The target is a bacterial ABM domain-containing protein.

Target sequence: MFARVITVHAQPGKIDEAATVYRDSIIPAAKNQKGFKDAMLLTDPVTGKGISVTLWETEADQKASEASGYVSQQLAKIVPLLAGPPVRESFVVSAKG

Starting nanobody, numbered sequentially along the chain rather than by an antibody scheme: DVQLQASGGGSVQAGGSLRLSCVASQNIKIFLWGGWYRQVPGSQRERVALIAGDKASYAGSVEGRFTISRDNAKNSIYLQMNNLKPEDSAVYYCRAQVDGDYWGQGTQVTVSS

A model of the two together, with the target as the first chain:
Amino acid sequence: MFARVITVHAQPGKIDEAATVYRDSIIPAAKNQKGFKDAMLLTDPVTGKGISVTLWETEADQKASEASGYVSQQLAKIVPLLAGPPVRESFVVSAKG
Amino acid sequence: DVQLQASGGGSVQAGGSLRLSCVASQNIKIFLWGGWYRQVPGSQRERVALIAGDKASYAGSVEGRFTISRDNAKNSIYLQMNNLKPEDSAVYYCRAQVDGDYWGQGTQVTVSS
Repeated sequence: MFARVITVHAQPGKIDEAATVYRDSIIPAAKNQKGFKDAMLLTDPVTGKGISVTLWETEADQKASEASGYVSQQLAKIVPLLAGPPVRESFVVSAKG
Repeated sequence: DVQLQASGGGSVQAGGSLRLSCVASQNIKIFLWGGWYRQVPGSQRERVALIAGDKASYAGSVEGRFTISRDNAKNSIYLQMNNLKPEDSAVYYCRAQVDGDYWGQGTQVTVSS
């Protein structure tokens, strides 16, 4: 199982709007992707930092979601709310509780 | 390896226009996101514009004058710069997230009074 982690910083006062977009639009779109397992958004409302963690059954499924343009389409939903660029990282899920 | 090549800089009088281009090498068709940054000597690089999908955001100092766009078929990101001012003079760098985070070499923009 693999994770894509995307870290963002929202413009002042915009983190709640970004979280609403994540809940109402990004998560539903993610559920239609092959190999999608789970998603969570972590936010710090003081700093405006957001961390999206999405879980994928295989590395191939995760990479296909990027190559298809799906990830770019989801980022487009929030890019007007951001203070700076997203930072994308990938991990193997070595343990999960 | 992905390489980004920025071009289109040059000298122009205030009020003029330039169009910067950033072409990715390889057969990469989709950026996750792309952007343009600029730097004057002695300062940090600052964000000028970002694009993901068909949505863009801009630094306040350039909003309404600059337009970022992308052409996935050409693996390219563009910056149309209109109504240029002397304070827009800088080295401009493109940046893109693909499988990694890549920077182009700079292209100099010089705007004279």

Every structure and binding outcome described here is a computed prediction, and none has been measured.

## Design 1: A56->L

With A56->L in the nanobody's CDR2, predicted binding is much weaker than for the starting design. The alanine only grazes target V79 and P80, and with leucine the complex cannot be modelled reliably. A lightly contacting residue can look like room to grow, but this position may have no space for a larger side chain.

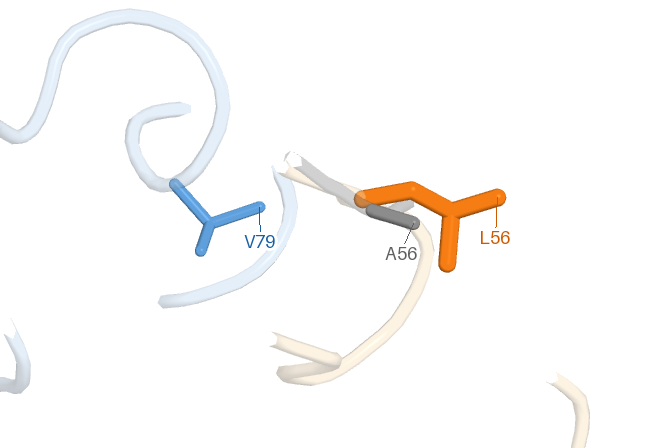
A56->L laid onto the earlier pose near target V79, with the old side chain gray, the new one orange and the target blue. Throughout, dashed lines are the polar contacts of just the one model drawn; only those that persist from model to model count as bonds in the text.

## Design 2: L50->P

The CDR2 mutation L50->P brings a large predicted loss. Leucine rests against target G84 and P85, while the proline variant finds no convincing placement. Proline has less nonpolar reach and no backbone NH, so it may both remove the contact and distort the strand leading into the loop.

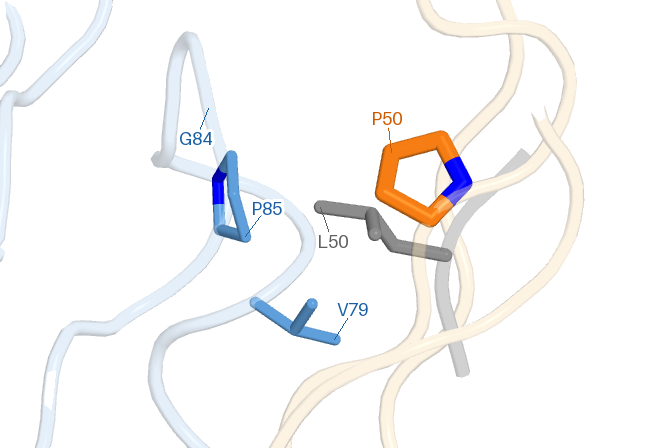
L50->P laid onto the earlier pose, with target V79, G84 and P85.

## Design 3: K55->Y

Computed binding drops sharply with K55->Y in CDR2. Lysine lies against target A76 and P80, and tyrosine leaves the binding mode uncertain. A flexible chain can drape its carbons over a helix surface, which a rigid ring may be unable to do here.

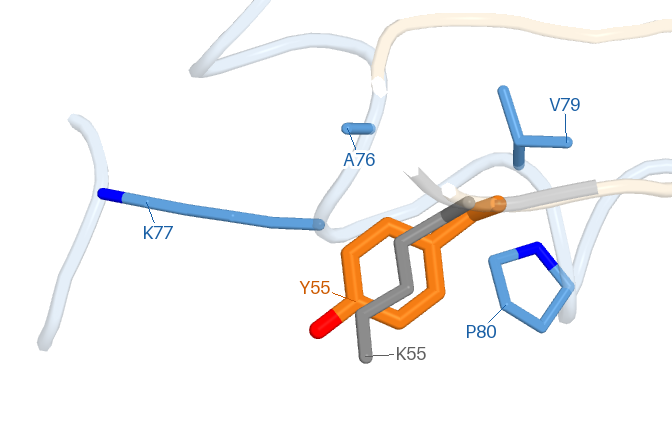
K55->Y beside target A76, K77, V79 and P80.

## Design 4: W33->L

W33->L, in CDR1, is predicted to be very harmful. Tryptophan covers target P85 and P86 and hydrogen-bonds to the P86 backbone. No dependable complex emerges with leucine, which offers neither a broad ring for the prolines nor a side-chain hydrogen-bond donor.

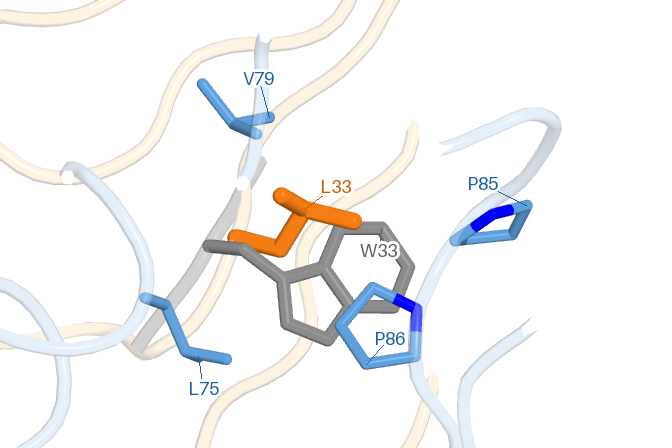
W33->L with target L75, V79, P85 and P86.

## Design 5: A56->R

The modelled interaction gets far weaker with A56->R. The alanine's faint contact with target V79 and P80 gives way to an unresolved binding mode. Charged arginine and nonpolar leucine fare alike, suggesting that size matters more than polarity at this CDR2 position.

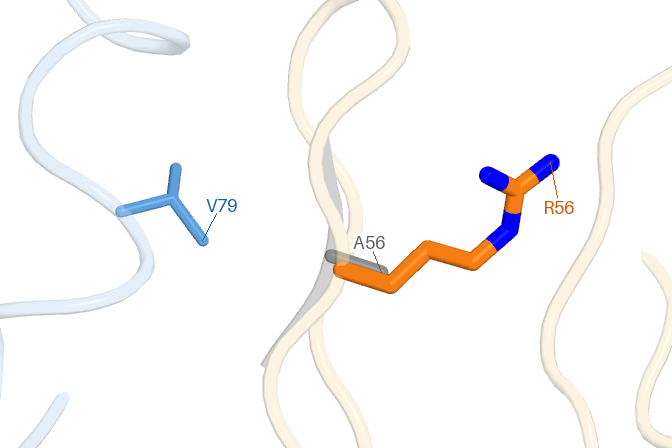
A56->R near target V79.

## Design 6: A56->I

A56->I also causes a large predicted loss. Isoleucine might seem a natural partner for target V79 and P80, which alanine only brushes, yet the variant has no reliable docking arrangement. Its branch next to the backbone may crowd the site or strain the loop.

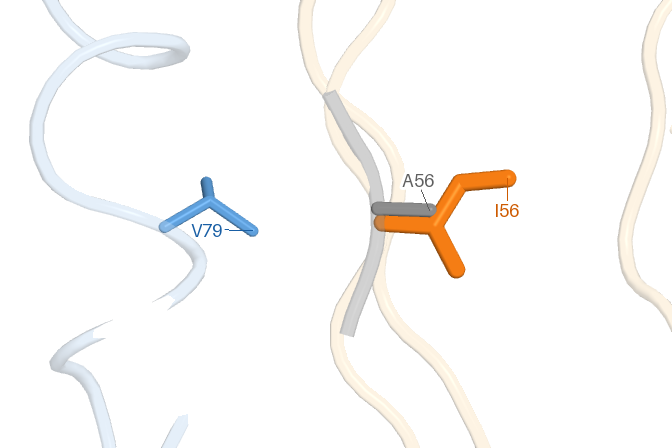
A56->I near target V79.

## Design 7: Q97->D

With Q97->D in CDR3, predicted binding is stronger. Glutamine makes only glancing contact with target R88, whereas aspartate forms a salt bridge with it. Placing a negative charge beside this positive strand residue is the likely source of the gain. The mutation is kept, and this becomes the best design so far.

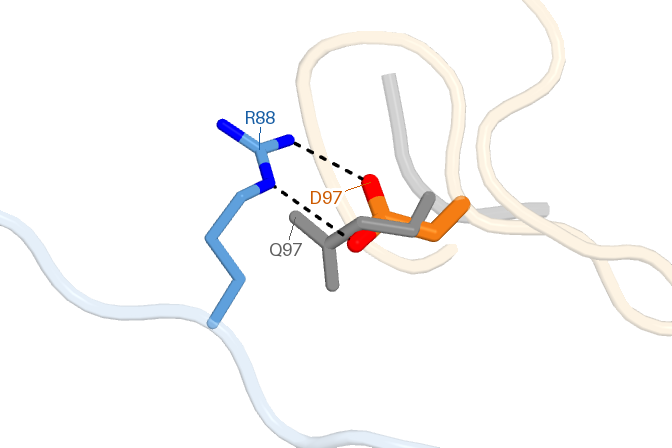
Q97->D with target R88.

## Design 8: A52->N

Computed binding falls far below that of the best design so far with A52->N. This CDR2 alanine sits against target L75, and with asparagine the prediction settles on no trustworthy complex. A larger, polar amide probably fits poorly where a methyl group meets a nonpolar helix face.

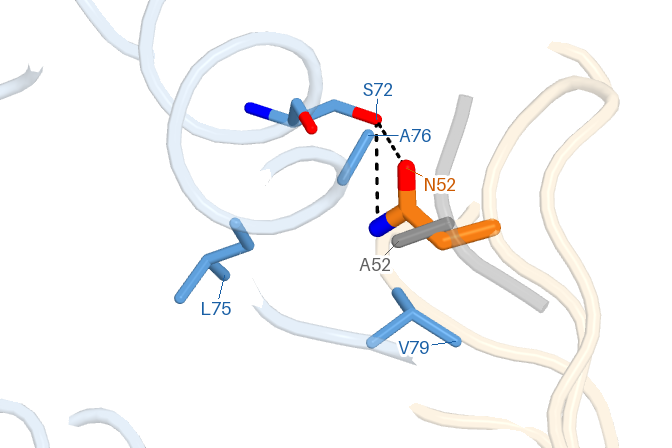
A52->N among target S72, L75, A76 and V79.

## Design 9: L50->D

L50->D is predicted to be severely harmful. Leucine's contact with target G84 and P85 is replaced by an uncertain binding mode. That loop offers no positive charge to compensate for burying an aspartate. Together with the proline result, this suggests that position 50 needs a sizeable nonpolar side chain.

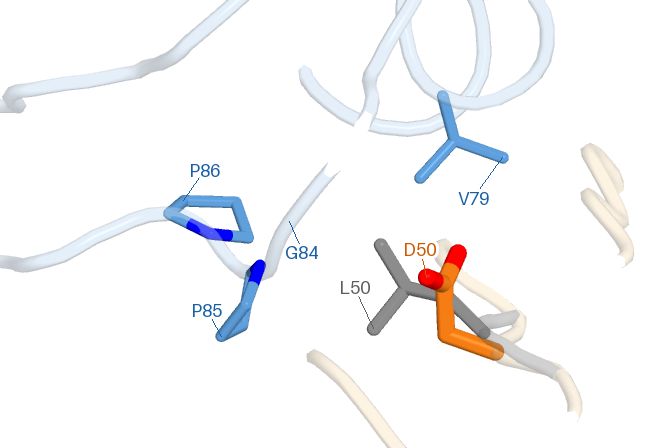
L50->D laid onto the earlier pose, with target V79, G84, P85 and P86.

## Design 10: L32->I

The CDR1 mutation L32->I gives a predicted gain. Isoleucine preserves leucine's contacts with target V71 and R88 and its backbone hydrogen bond to target S72, and it also reaches target E66. Elsewhere, binder K55 loses touch with target P80. The two isomers are equally large, so the benefit plausibly comes from a better-fitting shape. I32 joins D97 in the best design so far.

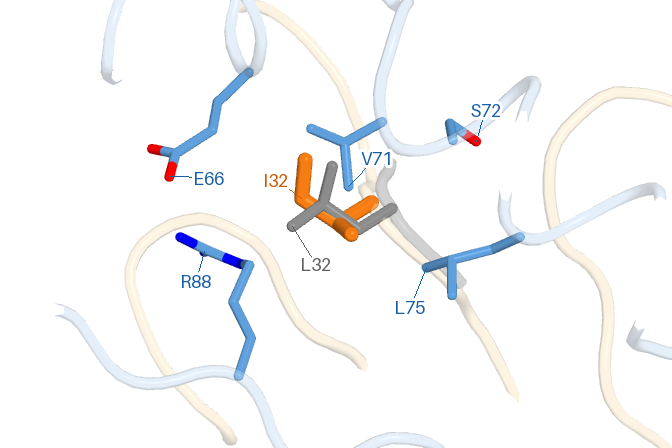
L32->I among target E66, V71, S72, L75 and R88.

## Design 11: D97->F

Predicted binding is much weaker after D97->F. The salt bridge to target R88 is gone, and the complex can no longer be placed with confidence. Aromatic rings can stack against arginine, but this site seems better served by a small acidic group.

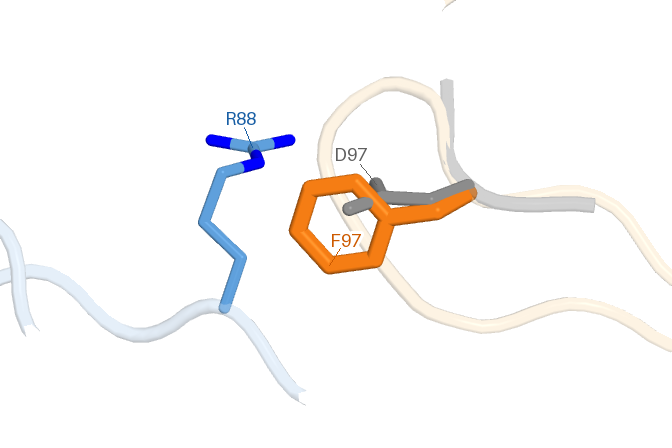
D97->F laid onto the earlier pose near target R88.

## Design 12: A52->K

A52->K sends computed binding steeply down. Alanine nestles against target L75, while lysine yields no credible arrangement of the two proteins. As with asparagine, the likely problem is extra bulk and polarity in a tight, nonpolar spot.

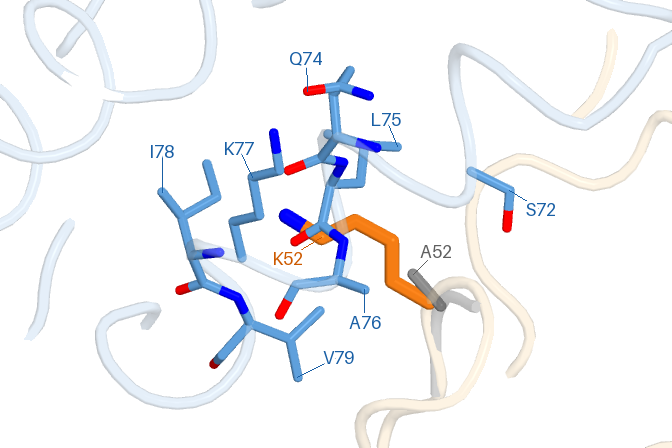
A52->K laid onto the earlier pose, with target S72 and Q74 through V79.

## Design 13: K55->R

K55->R is predicted to be harmless, leaving binding about the same. In the best design so far, lysine leans on target A76, and arginine extends that contact to V79 and P80. More contact does not automatically mean a gain. Unlike tyrosine, arginine keeps a long, flexible, positively charged chain, which may be why it is tolerated. K55 stays.

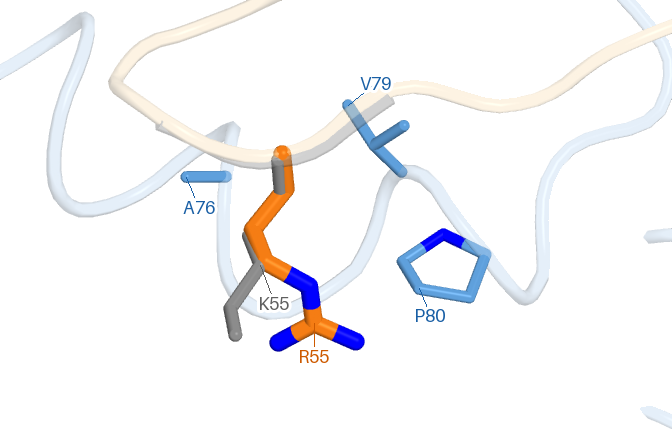
K55->R beside target A76, V79 and P80.

## Design 14: A56->G

The modelled interaction gets stronger with A56->G. Glycine, like alanine, only skims target V79, but neighbouring binder K55 regains its contact with target P80. Removing the methyl group may relieve crowding or let CDR2 adopt a more favorable backbone shape, which would also fit the predicted losses with leucine, arginine and isoleucine. The best design so far now carries I32, G56 and D97.

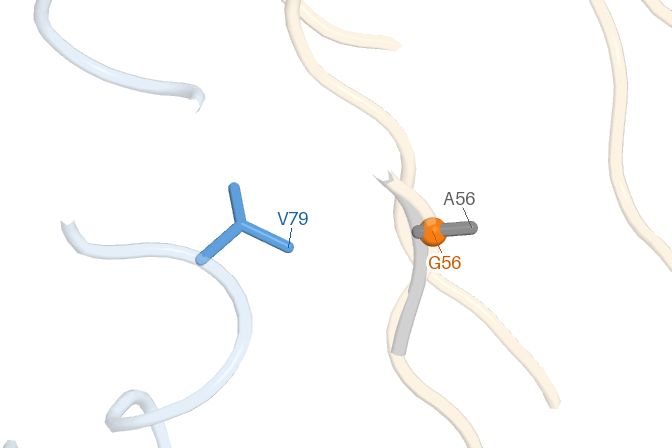
A56->G near target V79.

## Design 15: V98->G

V98->G in CDR3 produces a large predicted loss. Its backbone hydrogen bond to target R88 survives, and binder L50 gains contact with target G84. However, binder I30 parts from target G69, binder K55 from target P80, and binder G53 loses its backbone-to-backbone hydrogen bond with target S72. These scattered changes suggest that the valine helps hold the loops in position, so glycine's freedom is a liability here.

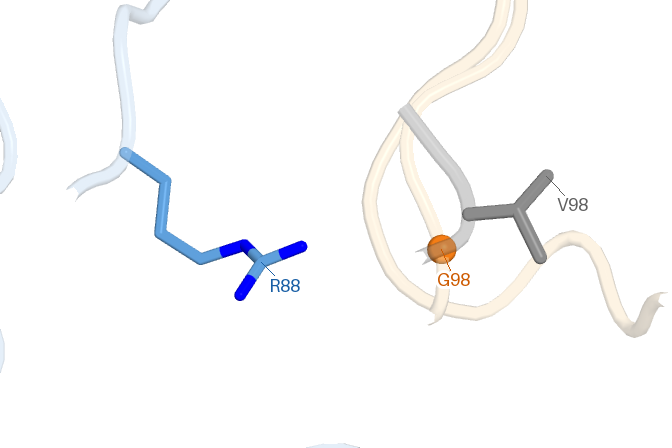
V98->G with target R88.

## Design 16: W33->L

Made this time in the best design so far, W33->L again leaves predicted binding far weaker. Leucine only just reaches target V79 and P86, giving up tryptophan's coverage of the two prolines and its hydrogen bond. Binder R47 and A52 pick up contacts with target G84 and A76, respectively, but binder I30 leaves target A67 and G69, and binder G53 loses its backbone-to-backbone bond with target S72. The accumulated mutations apparently cannot make up for the missing indole ring.

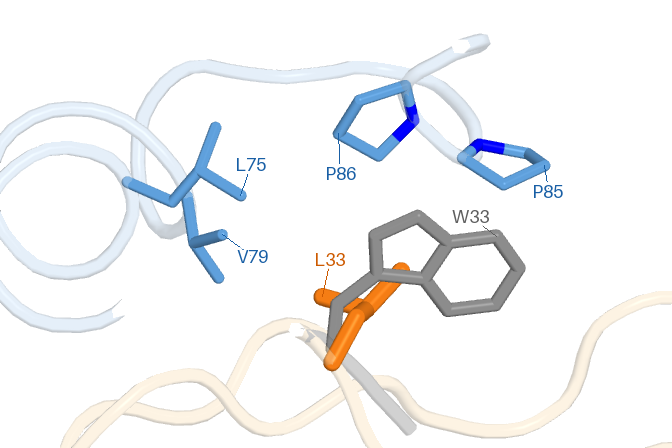
W33->L with target L75, V79, P85 and P86.

## Design 17: R95->P

Computed binding goes down markedly with R95->P at the base of CDR3. Arginine makes only marginal contact with target P85, and proline has no persistent target contact. Binder Y37 and A52 newly meet target P85 and A76, respectively, but binder V98 loses its backbone hydrogen bond to target R88. Proline probably reshapes CDR3, showing how a residue with little direct contact can still support the interface.

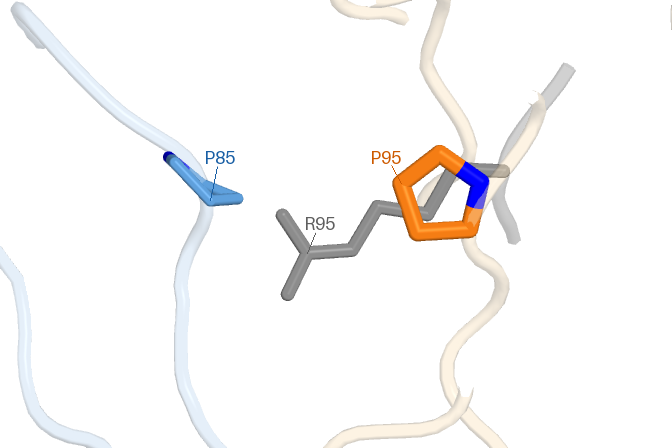
R95->P near target P85.

## What this target wants from a binder

The best design overall is design 14, which combines L32->I, A56->G and Q97->D. It has a confidently modelled interface, and its predicted binding is much stronger than that of the starting nanobody.

Final sequence: DVQLQASGGGSVQAGGSLRLSCVASQNIKIFIWGGWYRQVPGSQRERVALIAGDKGSYAGSVEGRFTISRDNAKNSIYLQMNNLKPEDSAVYYCRADVDGDYWGQGTQVTVSS

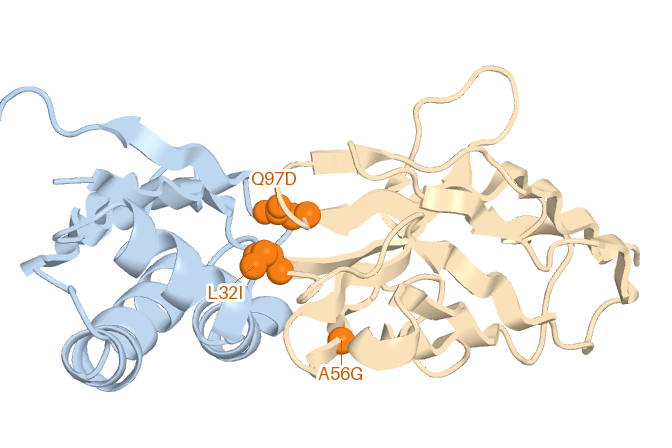
The final complex, with the target pale blue, the binder pale orange and the side chains that differ from the start as orange spheres.

The predictions favor close nonpolar contact with the target's helical surface and proline-rich loop, secured by hydrogen bonds and a salt bridge. In CDR1, they favor isoleucine at 32 against target E66, V71 and R88, and tryptophan at 33 over target P85 and P86. In CDR2, they favor leucine at 50 against target V79 and P85, a small alanine at 52 against target L75, lysine or arginine at 55 along target A76 and P80, and glycine at 56. In CDR3, they favor aspartate at 97 to pair with target R88, with R95 and V98 retained as likely supports for the loop.

Target S72 is a hydrogen-bonding hub in the final model, engaging the backbones of binder F31, I32 and G53 as well as framework R70. Binder K29 and I30 meet target A67, binder S57 rests on target V79, and framework R47 bonds to the backbone of target A83.

The predictions argue against added bulk at binder positions 52 and 56, aspartate at 50, and the aromatic rings tried at 55 and 97. They also disfavor shrinking W33 to leucine, putting proline at 50 or 95, and replacing V98 with glycine.